The binder covers a surface of the plastocyanin-like domain of L-ascorbate oxidase, from Cucurbita pepo var. melopepo, where strands and adjoining loops present aromatic rings, prolines and scattered polar groups. It is an antibody Fv with a heavy chain (HC) and a light chain (LC). Every structure here, and every gain, loss or tie, is a computational estimate rather than a measurement.

Target sequence: SQIRHYKWEVEYMFWAPNCNENIVMGINGQFPGPTIRANAGDSVVVELTNKLHTEGVVIHWHGILQRGTPWADGTASISQCAINPGETFFYNFTVDNPGTFFYHGHLGMQRSAGLYGSLIVD

Starting binder: VH: EVQLVQSGAEVKKPGSSVKVSCKASGGNFKNFLYSWVRQAPGQGLEWMGAIILLLDTLNYAQKFQGRVTITADESTSTAYMELSSLRSEDTAVYYCARSFSPGGRLDYWGQGTLVTVSS VL: NFMLTQPHSVSESPGKTVTISCTRSSGDIRYYQVQWYQQRPGSAPTTVIYENDERPSGVPDRFSGSIDSSSNSASLTISGLKTEDEADYYCQSIDISTLEDIFGGGTKLTVL

Numbering runs sequentially along each chain, not by an antibody scheme. Binder residues carry HC or LC, and all other numbered residues belong to the target. Each candidate is built from and compared with the incumbent, the best design so far.

## Candidate 1: HC 55 and 103

Say we engineer HC p.Leu55Thr + HC p.Gly103Met into the binder: gain, loss, or no real change in binding? A predicted loss.

In the starting design, HC Leu55 rests against His104 and Tyr116, while HC Gly103 just grazes Pro32. The candidate has no reliable pose, so its contacts are unknown. Threonine may cover the two rings less well, or methionine may crowd the proline, but the pair cannot separate these effects.

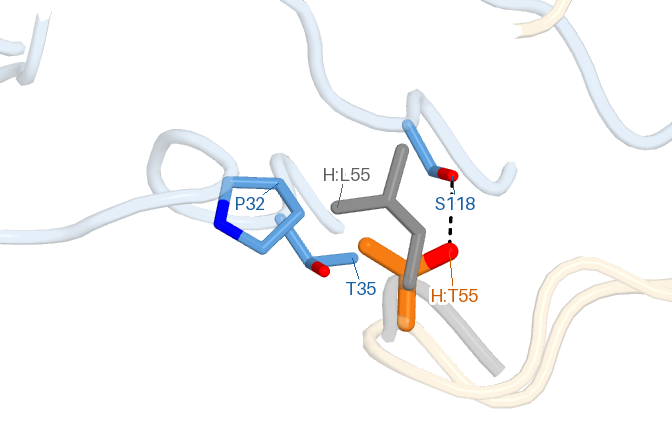
HC p.Leu55Thr with target Pro32, Thr35 and Ser118, the old binder overlaid on the new pose (old side chain gray, new orange, target residues blue). Here and below, any dashes link polar atoms that lie close in one sampled model; the description keeps to bonds found in a majority of the models.

## Candidate 2: LC 33

LC p.Gln33Ile: good idea or bad idea for binding? Bad idea, as predicted binding drops.

LC Gln33 lies against Pro32 and hydrogen-bonds to the backbone of Gly33. With isoleucine, the binder cannot be placed confidently. This side chain lacks an amide and branches at its beta carbon, right beside the main chain, where bulk may hinder a close approach.

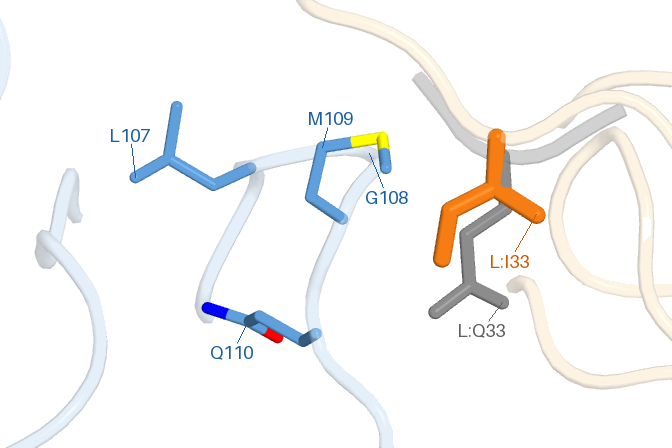
LC p.Gln33Ile with target Leu107, Met109 and Gln110, the old binder overlaid on the new pose.

## Candidate 3: LC 33 and 96

Is this binder improved by LC p.Gln33Met + LC p.Ile96Val? It appears not; modelled binding worsens.

Methionine removes the amide beside Pro32 and Gly33. Valine trims a carbon from LC Ile96, which sits against Val24 and Phe31, and could loosen that hydrophobic contact. No dependable pose emerges, and neither substitution can be blamed alone.

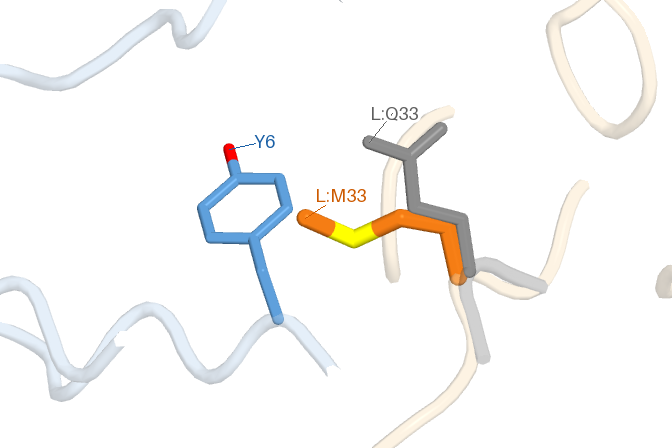
LC p.Gln33Met with target Tyr6, the old binder overlaid on the new pose.

## Candidate 4: LC 50 and 96

Say we introduce LC p.Tyr50Glu + LC p.Ile96Trp: gain, loss, or no real change? A computed loss.

The framework residue LC Tyr50 both leans on Arg37 and hydrogen-bonds to it. Glutamate could in principle pair with arginine, but it gives up the ring, and tryptophan may be too large beside Val24 and Phe31. With the new pose uncertain, both explanations remain guesses.

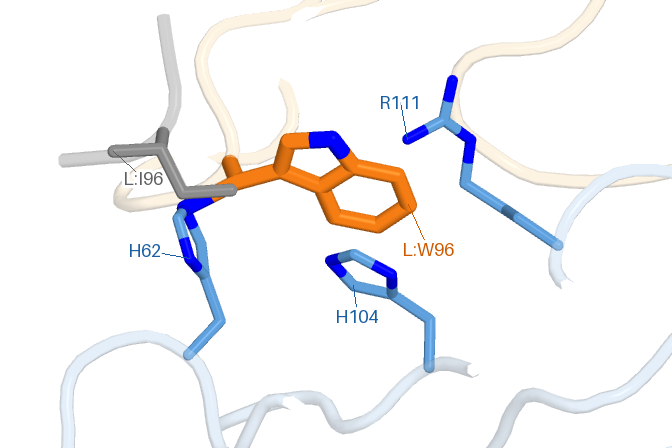
LC p.Ile96Trp with target His62, His104 and Arg111, the old binder overlaid on the new pose.

## Candidate 5: LC 33 and 51

How about LC p.Gln33Val + LC p.Glu51Asp, good idea or bad? Bad idea; binding is expected to fall.

LC Glu51 hydrogen-bonds to Thr35 and forms a salt bridge with Arg37. Aspartate keeps the charge but may not reach these partners, while valine puts a beta branch beside Pro32. Either could matter, and the new contacts are too uncertain to decide.

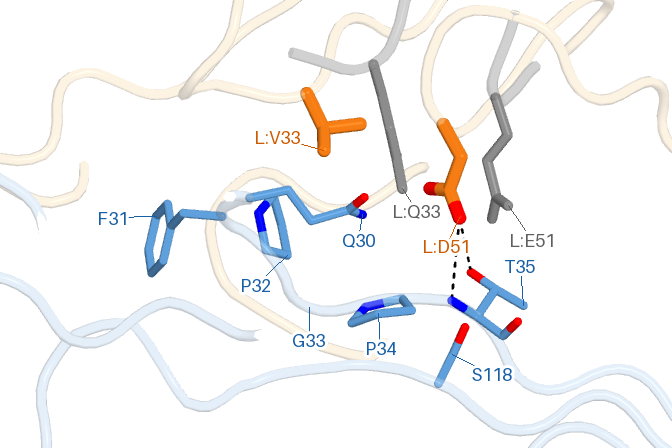
LC p.Gln33Val + LC p.Glu51Asp with target Pro32, Gly33 and Thr35.

## Candidate 6: LC 97

Does LC p.Ser97Trp improve the binder? Apparently not; predicted binding weakens.

Small LC Ser97 sits against Phe14. Tryptophan could offer ring-to-ring contact, yet the candidate finds no convincing pose, perhaps because the indole lacks room. The starting design remains the incumbent.

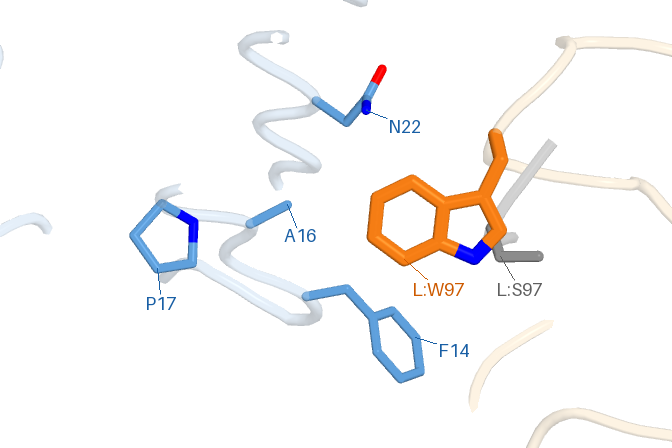
LC p.Ser97Trp with target Phe14, Ala16, Pro17 and Asn22.

## Candidate 7: LC 31 and 32

Suppose we build in LC p.Tyr31Arg + LC p.Tyr32Phe: gain, loss, or no real change? A large predicted gain, and both substitutions carry forward.

LC Arg31 keeps the main-chain hydrogen bond that tyrosine makes with Phe31 and adds packing against Met13, a reminder that arginine has a long nonpolar stem. LC Tyr32 rests on Met13, whereas LC Phe32 only brushes Met13 and Phe31.

Farther away, HC Arg105 gains a hydrogen bond to Ser118, LC Glu51 gains one to the Thr35 backbone, and HC Phe100 trades Phe102 for Pro32. The whole Fv may be seated better, though neither substitution can claim the credit alone.

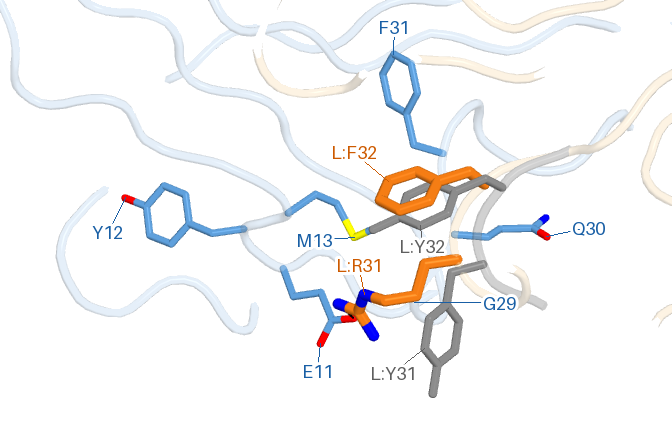
LC p.Tyr31Arg + LC p.Tyr32Phe with target Glu11, Met13 and Phe31.

## Candidate 8: LC 33

LC p.Gln33Met on its own: good idea or bad? Good idea; predicted affinity rises, and this becomes the incumbent.

Methionine gives up the hydrogen bonds that glutamine now makes to the backbone of Pro32 and Gly33. It keeps the main-chain bond to Phe31 and the contact with Pro32, and it also lies against Gln30. Flexible nonpolar packing seems worth more here than the amide. The loss in candidate 3 may therefore reflect its valine at LC 96, or the earlier tyrosines at LC 31 and 32.

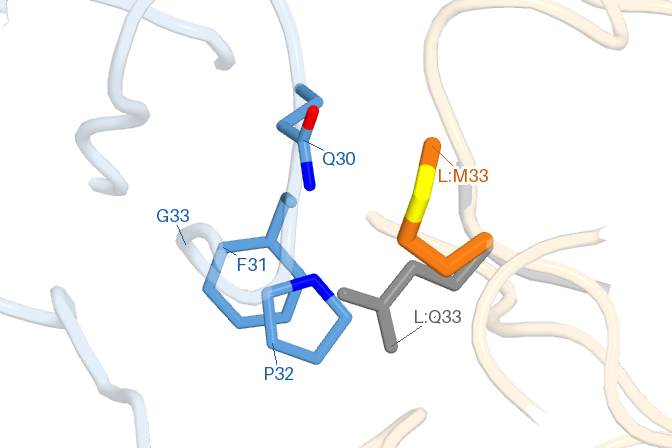
LC p.Gln33Met with target Gln30, Phe31, Pro32 and Gly33.

## Candidate 9: HC 103

Is the incumbent improved by HC p.Gly103Met? It appears not; computed binding is far worse.

HC Gly103 only skims Pro32, which might suggest a gap to fill, but methionine leaves no trustworthy pose. The space may be too tight, or the CDR-H3 loop may need a backbone shape that glycine adopts easily.

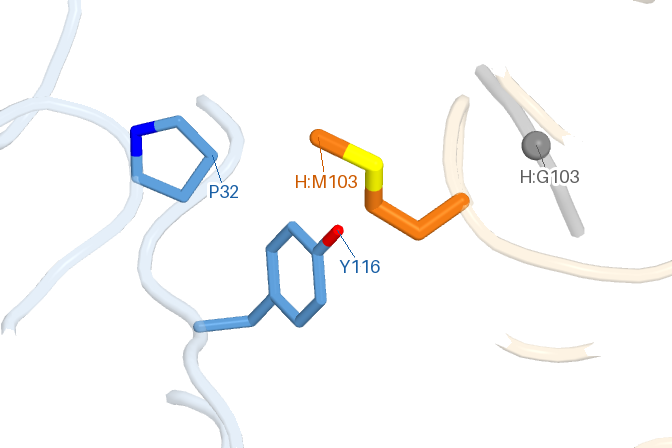
HC p.Gly103Met with target Pro32 and Tyr116, the old binder overlaid on the new pose.

## Candidate 10: HC 100

Say we engineer in HC p.Phe100Asn: gain, loss, or no real change? A large loss in modelled binding.

The HC Phe100 ring spans Pro32, Gly117 and Ser118, and because glycine has no side chain, a flat ring can lie close to that strand. Smaller, polar asparagine probably cannot cover this surface, although its own contacts are unresolved.

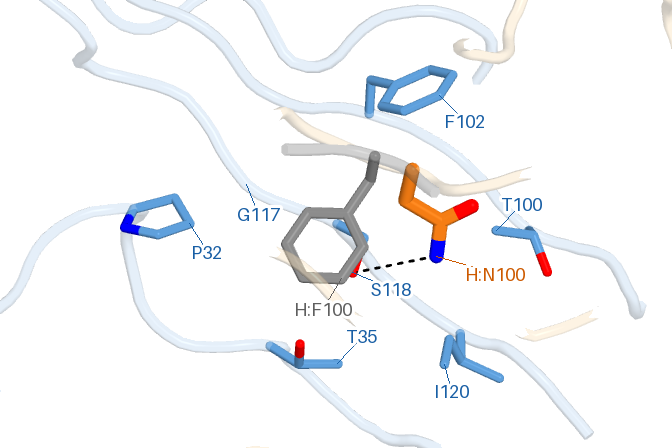
HC p.Phe100Asn with target Pro32, Phe102, Gly117 and Ser118.

## Candidate 11: LC 33

Is LC p.Met33Ile a good idea or a bad one? A bad one; predicted binding drops sharply.

LC Met33 contacts Gln30 and Pro32 while its backbone bonds to Phe31. Isoleucine again yields no secure pose. Since both side chains are hydrophobic and similar in size, shape is the likelier cause, with the beta branch perhaps disturbing that backbone pairing.

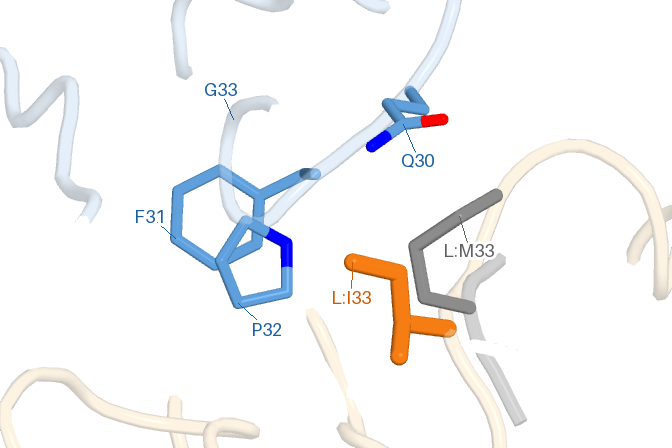
LC p.Met33Ile with target Gln30, Phe31 and Pro32.

## Candidate 12: HC 33

Is this binder improved by HC p.Leu33Phe? It appears so; predicted binding improves slightly, and the substitution carries forward.

HC Leu33, in CDR-H1, has no consistent target contact, whereas phenylalanine reaches Tyr116. Meanwhile HC Ile52 loses touch with Tyr116, and HC Phe32 with Thr100. That trade may explain why a new aromatic contact brings so little.

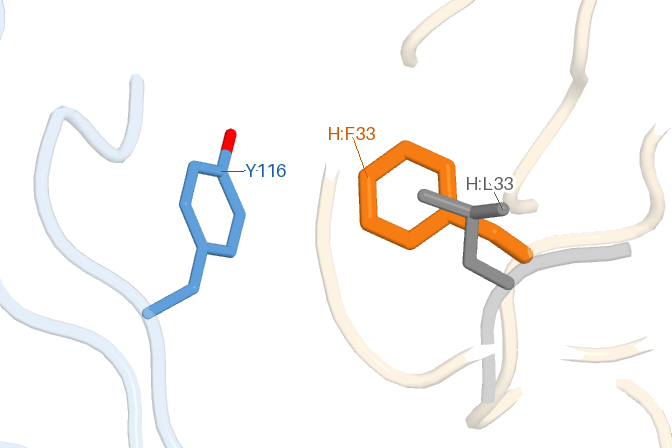
HC p.Leu33Phe with target Tyr116.

## Candidate 13: HC 101

Suppose we make HC p.Ser101Ala: gain, loss, or no real change? No real change is predicted, so the incumbent stays.

Alanine nestles against Pro32 and Tyr116 just as serine does, suggesting that the hydroxyl is dispensable. Elsewhere, new contacts include a salt bridge from HC Lys30 to Asp73, while LC Ile96 and LC Ser97 let go of Phe14.

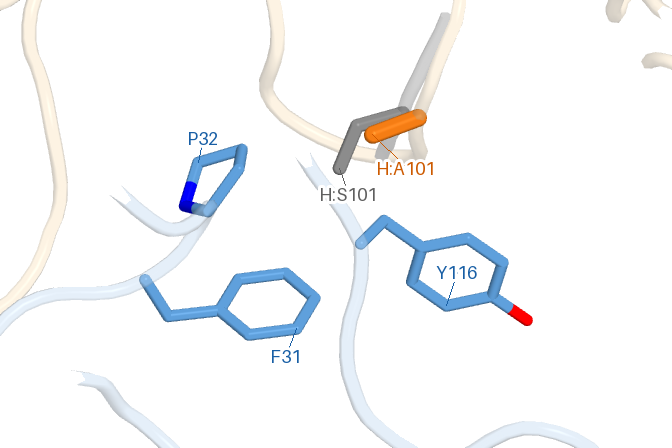
HC p.Ser101Ala with target Phe31, Pro32 and Tyr116.

## Candidate 14: HC 104 and LC 30

HC p.Gly104Asn + LC p.Arg30Glu: good idea or bad? Bad idea; computed binding falls steeply.

HC Gly104 has only a glancing contact with Pro32, LC Arg30 has no lasting partner on the target, and the new pose is unreliable. The contacts do not explain the loss. Replacing glycine could distort CDR-H3, or the charge reversal could unsettle CDR-L1.

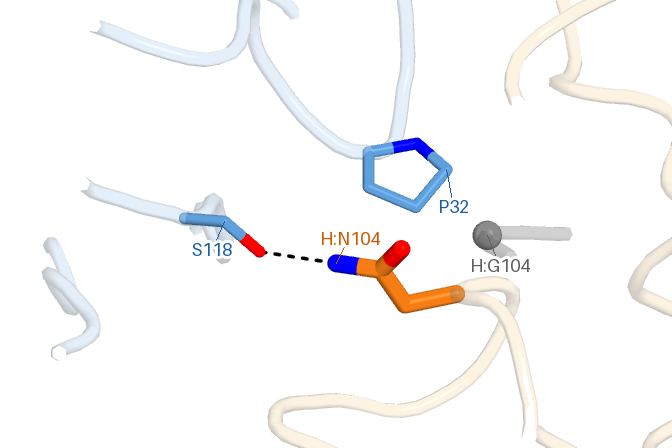
HC p.Gly104Asn with target Pro32 and Ser118.

## Candidate 15: HC 54

Does HC p.Leu54Tyr improve the binder? It appears not; modelled binding is about the same, and leucine stays.

HC Leu54 touches His62 and Phe102, while tyrosine touches His62 and His104. Among other shifts, LC Arg31 gains a salt bridge to Glu11 and HC Phe100 swaps Gly117 for Thr100. The site seems to accept either side chain, exchanging one contact for a comparable one.

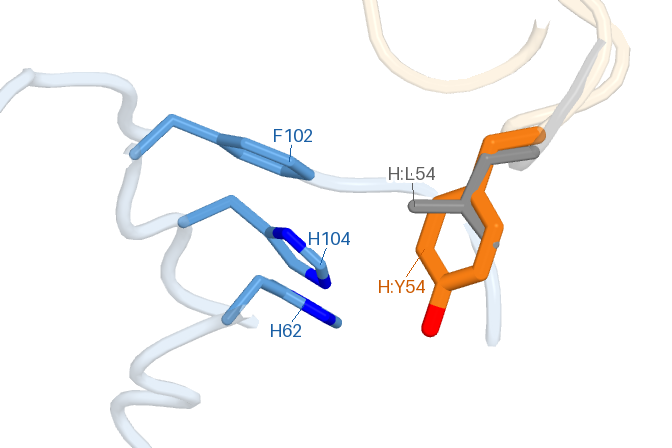
HC p.Leu54Tyr with target His62, Phe102 and His104.

## Candidate 16: HC 33 and LC 31

Say we introduce HC p.Phe33Val + LC p.Arg31Phe: gain, loss, or no real change? A large predicted loss.

Valine is probably too short to reach Tyr116 as HC Phe33 does, and a rigid ring may fit against Met13 less well than LC Arg31. No reliable pose confirms either idea, and the two effects cannot be separated.

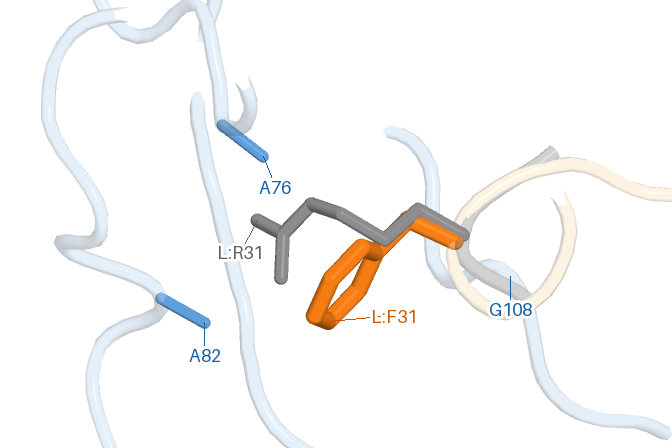
LC p.Arg31Phe with target Ala76, Ala82 and Gly108, the old binder overlaid on the new pose.

## Candidate 17: LC 33

What about LC p.Met33Leu, good idea or bad? Neither, really. Predicted binding holds steady, and the incumbent keeps methionine.

Leucine preserves the contacts with Gln30 and Pro32 and the main-chain bond to Phe31, and it also presses against Phe31. It is an isomer of isoleucine that branches one carbon farther out, which supports the inference that bulk next to the backbone is the problem here.

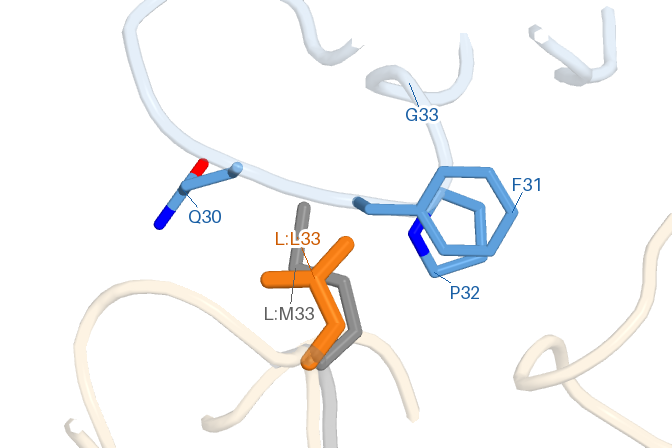
LC p.Met33Leu with target Gln30, Phe31 and Pro32.

## Candidate 18: HC 100

Is the incumbent improved by HC p.Phe100Leu? It appears not; computed binding worsens greatly.

Leucine keeps Ser118 and picks up Thr100 but leaves Pro32 and Gly117. HC Arg105 loses its hydrogen bonds to Thr35 and Ser118 and ends up near the like-charged Arg37, and LC Glu51 loses its bond to the Thr35 backbone. New contacts, including a salt bridge from LC Arg31 to Glu11, do not compensate. The ring may both cover its own patch and position the nearby polar groups.

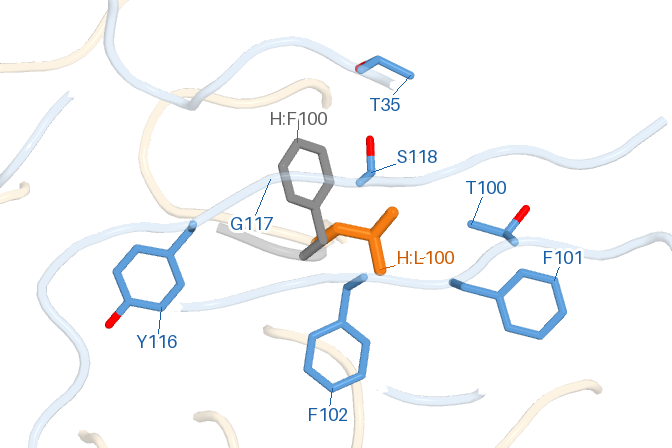
HC p.Phe100Leu with target Thr35, Thr100, Gly117 and Ser118.

## Candidate 19: HC 100 and LC 96

Say we combine HC p.Phe100Leu + LC p.Ile96Tyr: gain, loss, or no real change? A large loss is predicted.

LC Ile96 fits against Phe14, Val24 and Phe31, where tyrosine may be too bulky, and the candidate has no credible pose. However, leucine at HC 100 is already very costly alone, so this result says little about the tyrosine.

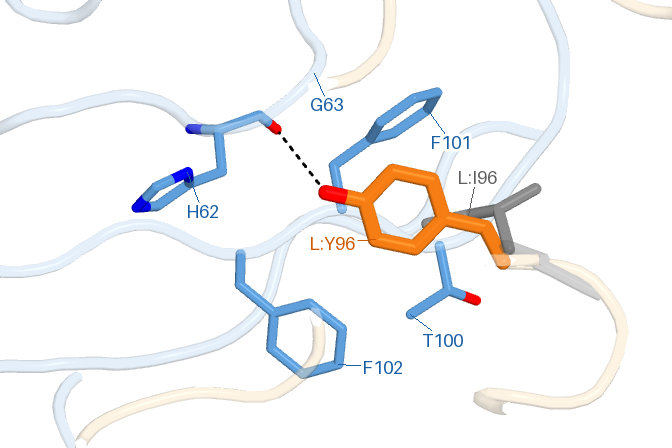
LC p.Ile96Tyr with target His62, Thr100 and Phe102, the old binder overlaid on the new pose.

## What the predictions favor

The best design overall is candidate 12, which carries HC p.Leu33Phe + LC p.Tyr31Arg + LC p.Tyr32Phe + LC p.Gln33Met. It is predicted to bind far better than the start, with moderate confidence in its modelled interface.

Final binder: VH: EVQLVQSGAEVKKPGSSVKVSCKASGGNFKNFFYSWVRQAPGQGLEWMGAIILLLDTLNYAQKFQGRVTITADESTSTAYMELSSLRSEDTAVYYCARSFSPGGRLDYWGQGTLVTVSS VL: NFMLTQPHSVSESPGKTVTISCTRSSGDIRRFMVQWYQQRPGSAPTTVIYENDERPSGVPDRFSGSIDSSSNSASLTISGLKTEDEADYYCQSIDISTLEDIFGGGTKLTVL

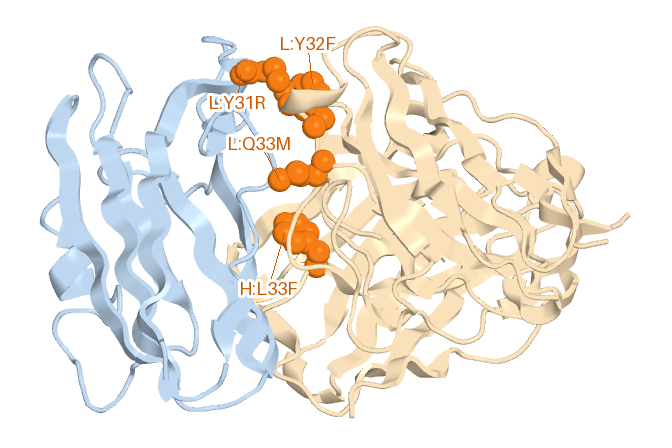
The whole final complex, with the target pale blue, the binder pale orange and side chains that differ from the start as orange spheres.

Along the target loop from Gln30 to Pro32, the predictions favor a light chain that bonds to Phe31 backbone to backbone. Arginine at LC 31 and phenylalanine at LC 32 are favored as a pair, with methionine or leucine at LC 33. Nearby, LC Ile94 touches Phe31, and LC Ile96 covers Phe14, Val24 and Phe31.

On the heavy chain, they favor phenylalanine at HC 100, over Pro32, Gly117 and Ser118, and more mildly at HC 33, against Tyr116. A small serine or alanine serves at HC 101, and leucine or tyrosine at HC 54. Hydrogen bonds from HC Arg105, LC Glu51 and LC Tyr50 engage the polar patch of Ser118, Thr35 and Arg37.

The predictions argue against beta branching at LC 33, leucine or asparagine at HC 100, methionine in place of HC Gly103, and tryptophan at LC 97. Changes at HC 55, HC 104, LC 30, LC 50, LC 51 and LC 96 appear only in losing pairs, so keeping their starting residues is the cautious choice, though their individual roles remain unsettled.